# Designing a minibinder against Hcp

A phenylalanine, flanked on its strand by a glutamine and a glutamate, stood out in a site rich in acidic side chains and glycine-bearing loops. The site belonged to Hcp, the type VI secretion system tube protein from Acanthopleuribacteraceae. All structures and binding outcomes here were computed, not measured.

Target sequence: MTNYAYIECPIAGESPDAGFEGQIRVHEMSVSSALPVSELDNNIKGRRTRQPFIFRSETGKHTPGFYQHLFNNLEMADLTVHMVKPDIKGDQFEYFTIKFKELKVIKVGTYKMHVHAPHSGNYVDEDEISLVYGEVTYCYNEDGIEVMDRHDNK

Starting binder sequence: SSEIVSEMNRLFRKLRSERTKAKQAGKEGVDPELLKEFQAALRKAIAEAKRTRDKDLKKSIRIKMFVVRTQGGGYDPDLVKRFAELAEELQ

Backbone model:
Amino acid sequence: MTNYAYIECPIAGESPDAGFEGQIRVHEMSVSSALPVSELDNNIKGRRTRQPFIFRSETGKHTPGFYQHLFNNLEMADLTVHMVKPDIKGDQFEYFTIKFKELKVIKVGTYKMHVHAPHSGNYVDEDEISLVYGEVTYCYNEDGIEVMDRHDNK
Amino acid sequence: SSEIVSEMNRLFRKLRSERTKAKQAGKEGVDPELLKEFQAALRKAIAEAKRTRDKDLKKSIRIKMFVVRTQGGGYDPDLVKRFAELAEELQ
């Protein structure tokens, strides 16, 4: 059984899953923040940095829209990642949410699996999409905990 | 009680789905009538969790209330009070 994450954004996807209809099923994703640290004394030596949000999903209905955003330097107002897992009874629930605001698409790549590669029947064509963002919020839904960060001078 | 939980879950999924459609059509906010229906279903679920002392149902209600709040939905103060009472009783 596959536990997807789902992307809700202005660009429509193809998810048929209940409660996530029209969203983008996520195969893989990453987002991170880090502080620069001096190797000499373990002191923080600068501002925190944020890596782009990067996700992989099946090539589909959403793909042209992401290319359009990239080509025309369009801003996306918001994008939400819904992360689900089974509860003790096996029912899916959203345990974690990542909300981005003020996004721009900075990379779209499309990969077509070689049709004669070993195990090619187990793979689908995929995109890798990277976005930068002005704001991110991490939500742990079980306890209603939110932490937000903005990319500004204050 | 199965019916109460199923209806709460159905309306939660519908509320999310309708918000997604609105966003993709360039509109904002949650449908206020649908939000009202969902709040009514939450009140029934709260009463059921209290009647059966079902801590799992309490947790499910808390998560759904939090998730919908992040969609811009406001809750009736009476609903918030009822949940607070449930949470106190079923620590």
């Amino acid at each position: 059984m596959t536990n997807y994450a789902y992307i809700e954004c202005p660009i429509a996807g193809e998810s048929p899953d209940a409660g996530f209809e029209g969203q983008i099923r996520v195969h893989e994703m990453s987002v991170s923040s880090a502080l620069p640290v001096s190797e000499l004394d373990n002191n923080i030596k600068g501002r925190r940095t944020r890596q782009p949000f990067i996700f992989r999903s099946e090539t589909g209905k959403h793909t042209p829209g992401f290319y359009q955003h990239l080509f025309n330097n369009l801003e996306m107002a918001d994008l939400t990642v819904h992360m689900v897992k089974p509860d003790i009874k096996g029912d899916q629930f959203e345990y974690f949410t990542i909300k981005f605001k003020e996004l721009k698409v900075i990379k779209v790549g499309t990969y077509k699996m070689h049709v004669h590669a070993p195990h090619s029947g187990n793979y689908v064509d995929e995109d890798e999409i990277s976005l930068v963002y002005g704001e991110v919020t991490y939500c742990y839904n079980e306890d209603g905990i939110e932490v937000m960060d903005r990319h500004d001078n204050k | 009680s199965s019916e109460i939980v199923s209806e709460m879950n159905r309306l939660f999924r519908k509320l999310r789905s309708e918000r997604t459609k609105a966003k993709q059509a360039g509109k904002e906010g949650v449908d206020p009538e649908l939000l009202k229906e969902f709040q009514a279903a939450l009140r029934k679920a709260i009463a059921e969790a209290k009647r059966t002392r079902d801590k799992d149902l309490k947790k499910s209600i808390r998560i759904k209330m939090f998730v919908v709040r992040t969609q811009g939905g406001g809750y009736d103060p009476d609903l918030v009070k009822r949940f607070a009472e449930l949470a106190e009783e079923l620590q």

Binder helix 1 lay against the region from Hcp Glu8 to Gln23, while helix 3 met Hcp Phe93 and the loop around Asn141. Each candidate was made by editing the best binder so far, called the parent.

## 1. Ser17Gly and Arg19Met

In the parent, Ser17 hydrogen-bonded to Hcp Glu21, and Arg19 formed a salt bridge with Hcp Glu8. The binding outlook for the pair was likely negative.

Gly17 made no lasting contact, and Met19 only grazed Hcp Glu8. Losing these polar interactions probably hurt, and glycine may also have loosened the helix.

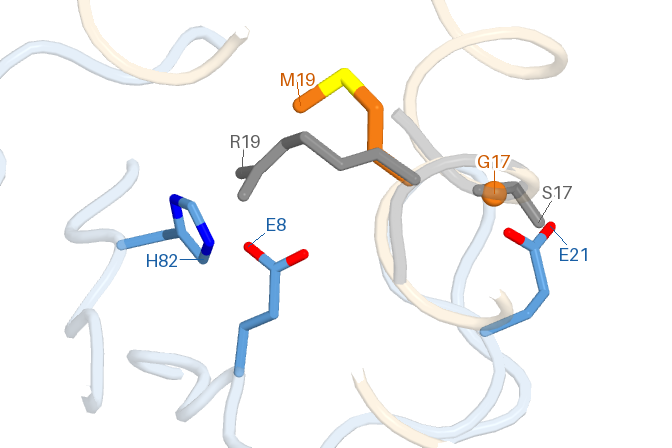
Ser17Gly and Arg19Met, with old side chains in gray, new ones in orange, and Hcp Glu8, Glu21 and His82 in blue. The close-ups each come from a single predicted structure, whose polar contacts are dashed; the description keeps to bonds found in a majority of the models.

## 2. Thr20His

Thr20, on helix 1, rested against Hcp Glu8 and hydrogen-bonded to both it and Hcp Gln23. The edit was predicted to be strongly affinity-reducing.

No reliable bound arrangement emerged. An imidazole ring may have been too bulky for a spot where a small hydroxyl reached both partners.

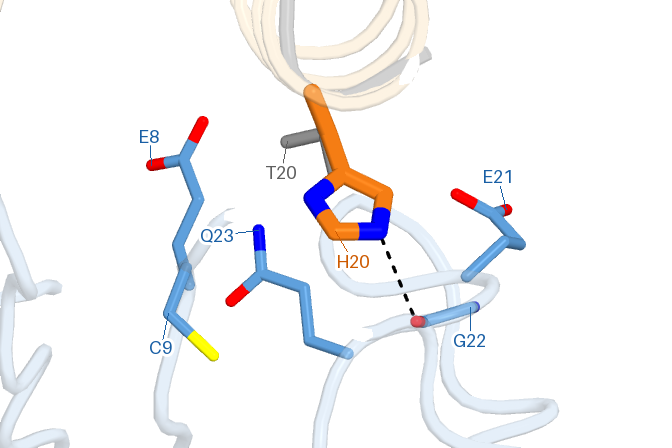
Thr20His beside Hcp Glu8 and Gln23.

## 3. Ala40Ser

Ala40 sat on helix 2, without persistent target contact. Relative to the parent, the edit seemed to favor modelled complex formation, and it was carried forward.

Ser40 did not engage Hcp either, so the contacts left this gain unexplained.

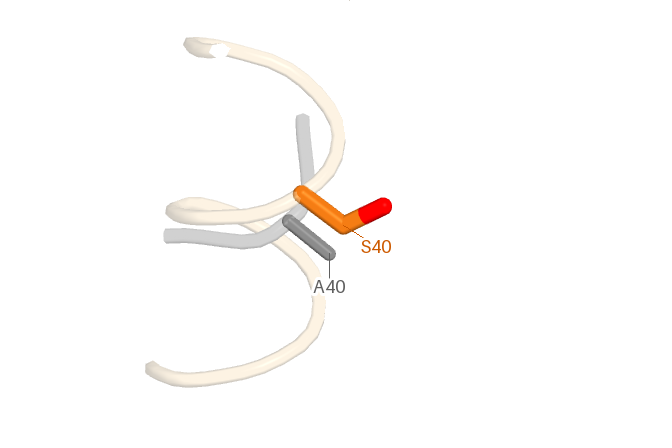
Ala40Ser, with no Hcp residue near enough to draw.

## 4. Arg16Leu

Arg16, on helix 1, lay against Hcp Gly19 and Phe20 and formed a salt bridge with Hcp Glu94. The edit was predicted to impair binding severely.

The candidate could not be placed on Hcp with confidence. Leucine offered neither arginine's reach nor its charge, suggesting that the salt bridge mattered.

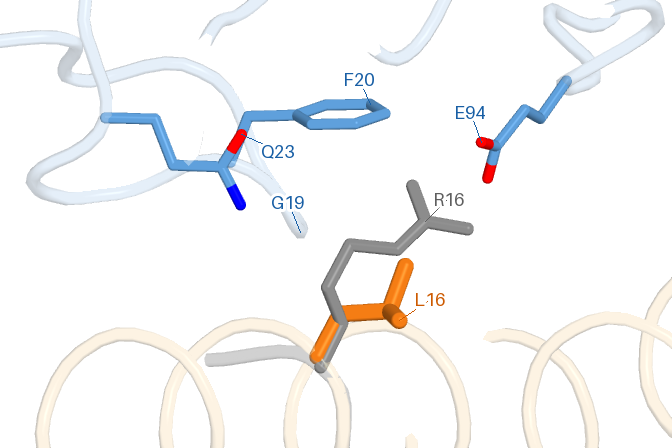
Arg16Leu laid onto the parent's pose, near Hcp Gly19, Phe20 and Glu94.

## 5. Ile63His and Val67His

On helix 3, Ile63 touched Hcp Phe93, Asn141 and Glu142, and Val67 touched Hcp Asn141. The computed binding outlook was negative.

His63 kept only Hcp Phe93, and His67 found no stable partner. New contacts elsewhere, including a salt bridge from binder Arg13 to Hcp Asp91, apparently did not repay the lost packing.

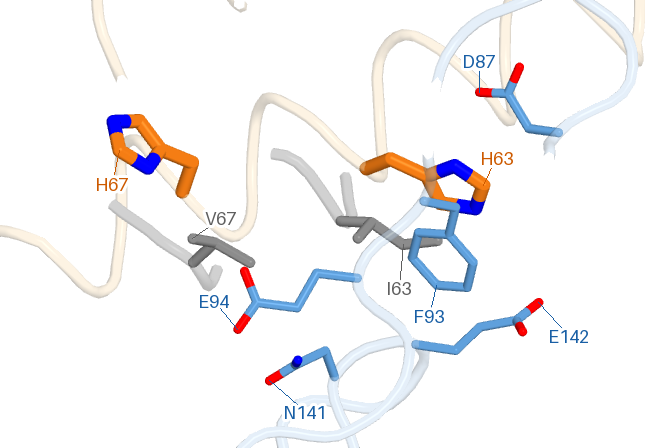
Ile63His and Val67His near Hcp Phe93, Asn141 and Glu142.

## 6. Arg16His

The parent's Arg16 spanned Hcp Gly19, Phe20 and Glu94. Histidine here was predicted to be sharply affinity-reducing.

The modelling gave no dependable complex. Short and mostly uncharged at neutral pH, histidine probably could not replace the salt bridge.

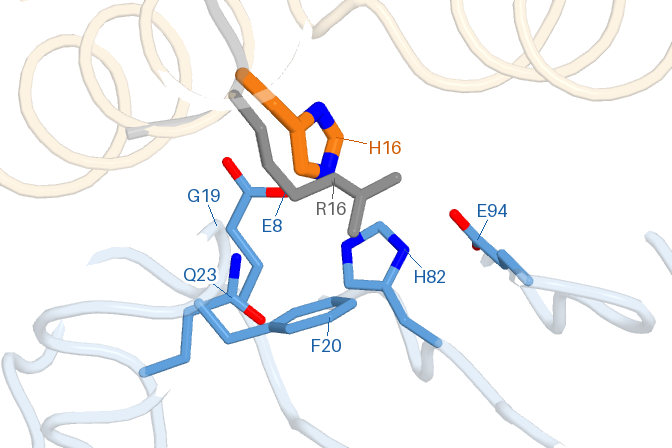
Arg16His laid onto the parent's pose, near Hcp Phe20, His82 and Glu94.

## 7. Asp56Glu and Phe66Thr

On helix 3, Asp56 brushed Hcp Ile88 and Lys89, while Phe66 covered Hcp Asn141 and Gly144. The edits seemed to leave modelled complex formation about unchanged, and the parent was retained.

Glu56 reached Hcp Ile88. Thr66 lost Hcp Gly144 but stayed against Hcp Asn141 and hydrogen-bonded to its backbone. Gains and losses may have cancelled.

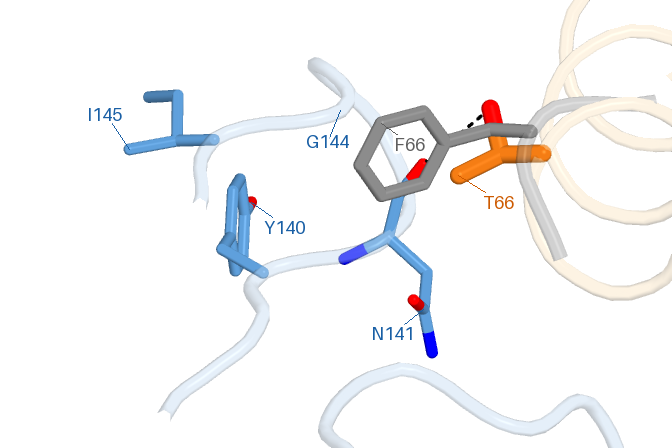
Phe66Thr beside Hcp Asn141 and Gly144.

## 8. Arg13Leu and Lys23Leu

On helix 1, Arg13 touched Hcp Ala18 and Gly19. Lys23 lay against Hcp Cys9 and Pro10 and formed a salt bridge with Hcp Asp78. The pair was predicted to improve binding, and this candidate became the parent.

Leu13 kept the same partners, while Leu23 traded the salt bridge for added packing against Hcp Glu8. Nonpolar contact may have sufficed at both positions, although neither edit could be credited alone.

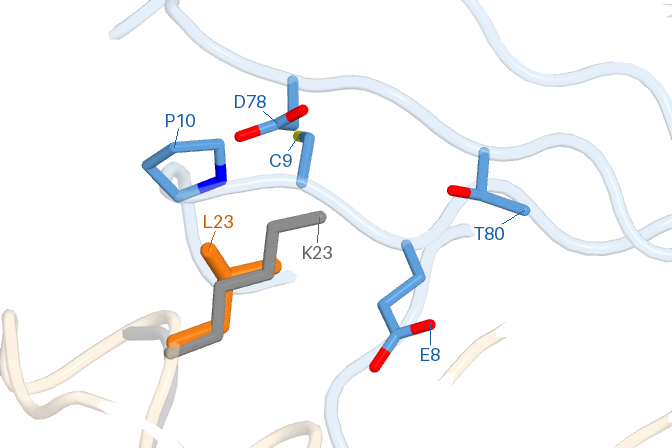
Lys23Leu beside Hcp Glu8, Cys9, Pro10 and Asp78.

## 9. Ser17Met and Arg19Glu

Ser17 still hydrogen-bonded to Hcp Glu21, and Arg19 still paired with Hcp Glu8. The predicted binding outlook was strongly negative.

No trustworthy binding geometry was found. Glu19 would have faced a like charge, and methionine lacked serine's hydroxyl; either could have contributed.

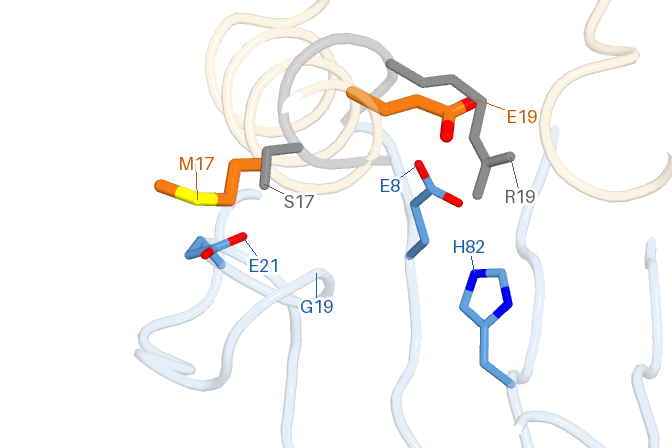
Ser17Met and Arg19Glu laid onto the parent's pose, near Hcp Glu8 and Glu21.

## 10. Ser17Tyr and Leu23Asn

Ser17 engaged Hcp Glu21, while Leu23 lay across Hcp Glu8, Cys9 and Pro10. The pair was computed to be strongly affinity-reducing.

Tyr17 leaned on Hcp Glu21 without the hydrogen bond, and Asn23 touched only Hcp Pro10. Binder Leu13 also lost its packing, and binder Thr20 its bond to Hcp Glu8, suggesting a poorer fit along helix 1.

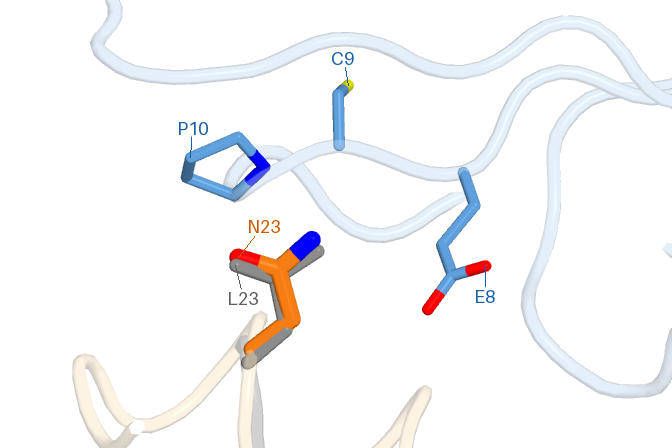
Leu23Asn beside Hcp Glu8, Cys9 and Pro10.

## 11. Leu23Tyr and Ile63Met

Leu23 covered Hcp Glu8 through Pro10, and Ile63 met Hcp Phe93, Asn141 and Glu142. Relative to the parent, the edits seemed to disfavor modelled complex formation heavily.

Both new residues kept those partners, and Tyr23 added a hydrogen bond to the backbone of Hcp Asp78. The contacts did not explain the loss.

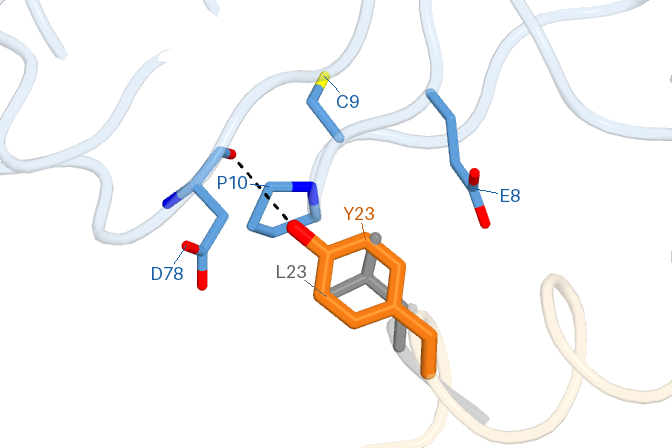
Leu23Tyr beside Hcp Glu8, Cys9, Pro10 and Asp78.

## 12. Ile63Trp and Phe66Ile

Ile63 sat against Hcp Phe93, Asn141 and Glu142, and Phe66 against Hcp Asn141 and Gly144. The pair was expected to improve binding, and both edits were carried forward.

Trp63 left the loop and lay along Hcp Gln92, Phe93 and Glu94, while Ile66 preserved phenylalanine's contacts. The broad indole may have suited this strand, though its effect was not isolated.

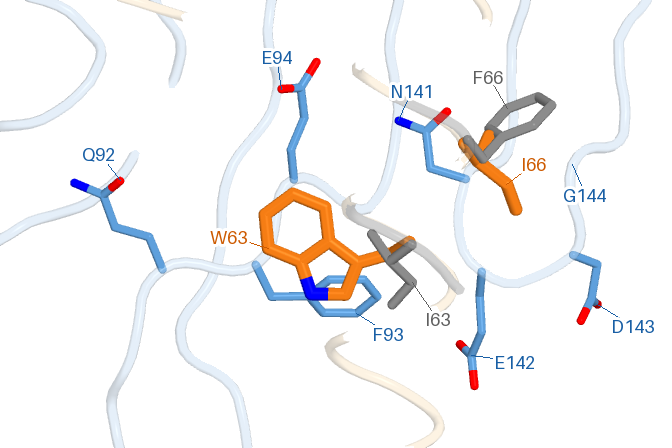
Ile63Trp and Phe66Ile near Hcp Gln92, Phe93, Glu94, Asn141 and Gly144.

## 13. Gln24Arg

Gln24, on helix 1, hydrogen-bonded to the backbones of Hcp Cys9 and Gly22 and touched Hcp Pro10 and Ala12. The computed binding outlook was strongly negative.

Arg24 kept the backbone bonds but lost Hcp Pro10, and neighbouring binder Leu23 lost its packing. Despite new polar contacts elsewhere, the longer side chain may have unseated this part of the helix.

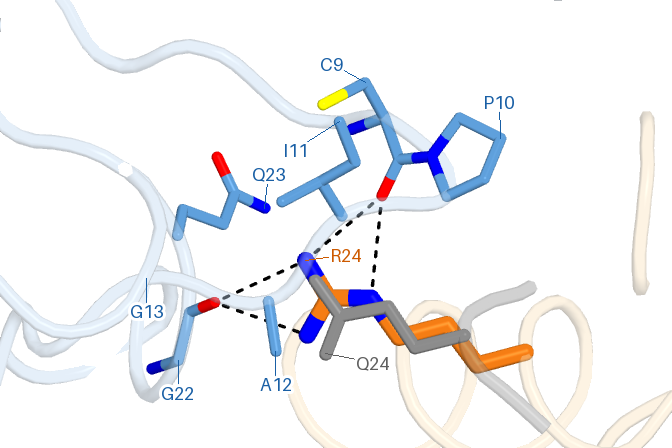
Gln24Arg among Hcp Cys9, Pro10, Ala12 and Gly22.

## 14. Leu23Ala

Leu23 rested on Hcp Glu8, Cys9 and Pro10. Trimming it was predicted to be affinity-reducing.

Ala23 held none of these contacts, and binder Gln24 lost touch with Hcp Pro10. This single edit suggested that leucine's packing was useful in itself.

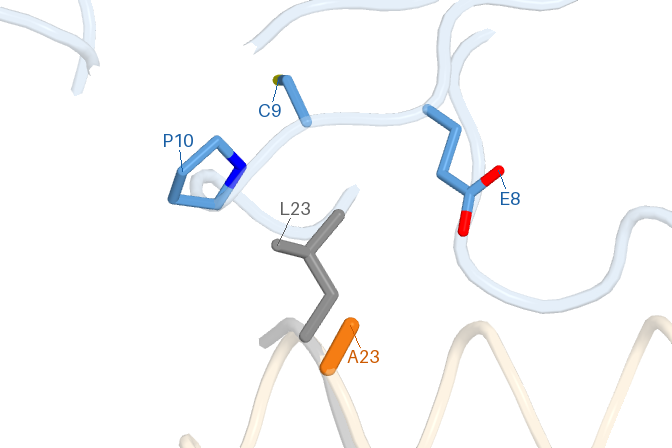
Leu23Ala beside Hcp Glu8, Cys9 and Pro10.

## 15. Asp54Trp and Ile66His

Asp54, in a binder loop, skimmed Hcp Lys89, while Ile66 touched Hcp Asn141 and Gly144. Relative to the parent, the edits seemed to disfavor modelled complex formation.

Trp54 remained peripheral. His66 added hydrogen bonds to Hcp Asn141 and Glu146, but binder Gln71 lost its bonds to Hcp Glu94 and Thr97. That trade may have been unfavorable, although Trp54 could also have contributed.

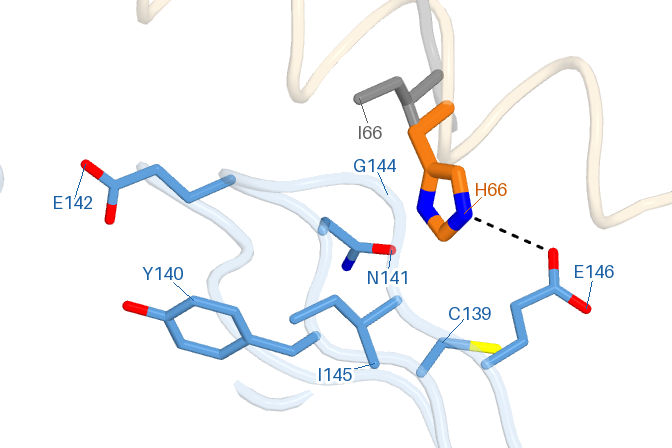
Ile66His beside Hcp Asn141, Gly144 and Glu146.

## 16. Arg16Glu and Ser17Gln

Arg16 touched Hcp Gly19 and Phe20, paired with Hcp Glu94 and by now hydrogen-bonded to Hcp His82. Ser17 bonded to Hcp Glu21. The edits were predicted to impair binding greatly.

No convincing complex emerged. Repulsion between Glu16 and Hcp Glu94 was a plausible cause, though Gln17's share was unknown.

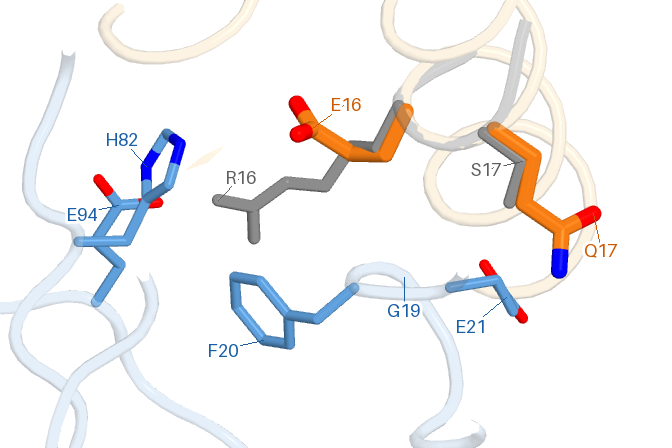
Arg16Glu and Ser17Gln laid onto the parent's pose, near Hcp Glu21, His82 and Glu94.

## What Hcp wanted from a binder

Candidate 12 was the best overall and was predicted to bind far better than the starting design, with a confidently modelled interface. It carried Arg13Leu, Lys23Leu, Ala40Ser, Ile63Trp and Phe66Ile.

Final binder sequence: SSEIVSEMNRLFLKLRSERTKALQAGKEGVDPELLKEFQSALRKAIAEAKRTRDKDLKKSIRWKMIVVRTQGGGYDPDLVKRFAELAEELQ

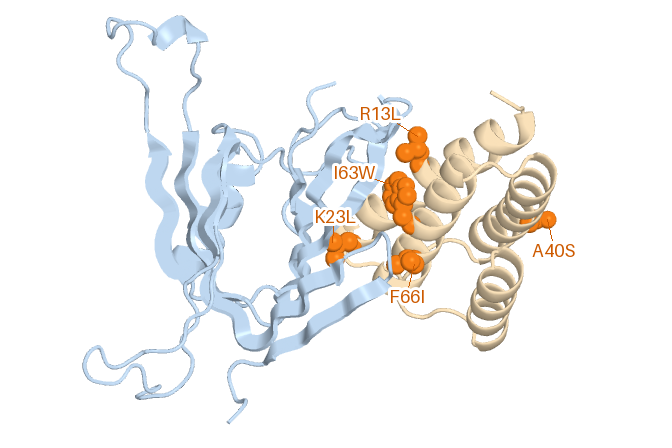
The final complex, with Hcp in pale blue, the binder in pale orange and the side chains that differ from the start as orange spheres.

On binder helix 1, the predictions favored a closely fitted polar core: Arg16 and Arg19 opposite Hcp Glu94 and Glu8, small hydroxyl side chains at 17 and 20, and Gln24 against the target's backbone. Leucines at 13 and 23 flanked this core. Evidence for positions 13, 17 and 19 came only from paired edits.

On helix 3, they favored Trp63 along the Hcp Phe93 strand together with Ile66 against the Hcp Asn141 loop, in a design where Gln71 supplied nearby hydrogen bonds. Ser40 on helix 2 was also preferred, for no evident reason.

The predictions argued against replacing binder Arg16, placing acids opposite Hcp's glutamates, enlarging Thr20 or Gln24, or shrinking Leu23. Candidates with histidines on the contact face of helix 3 also fared worse, and an added hydrogen bond did not by itself signal a better design.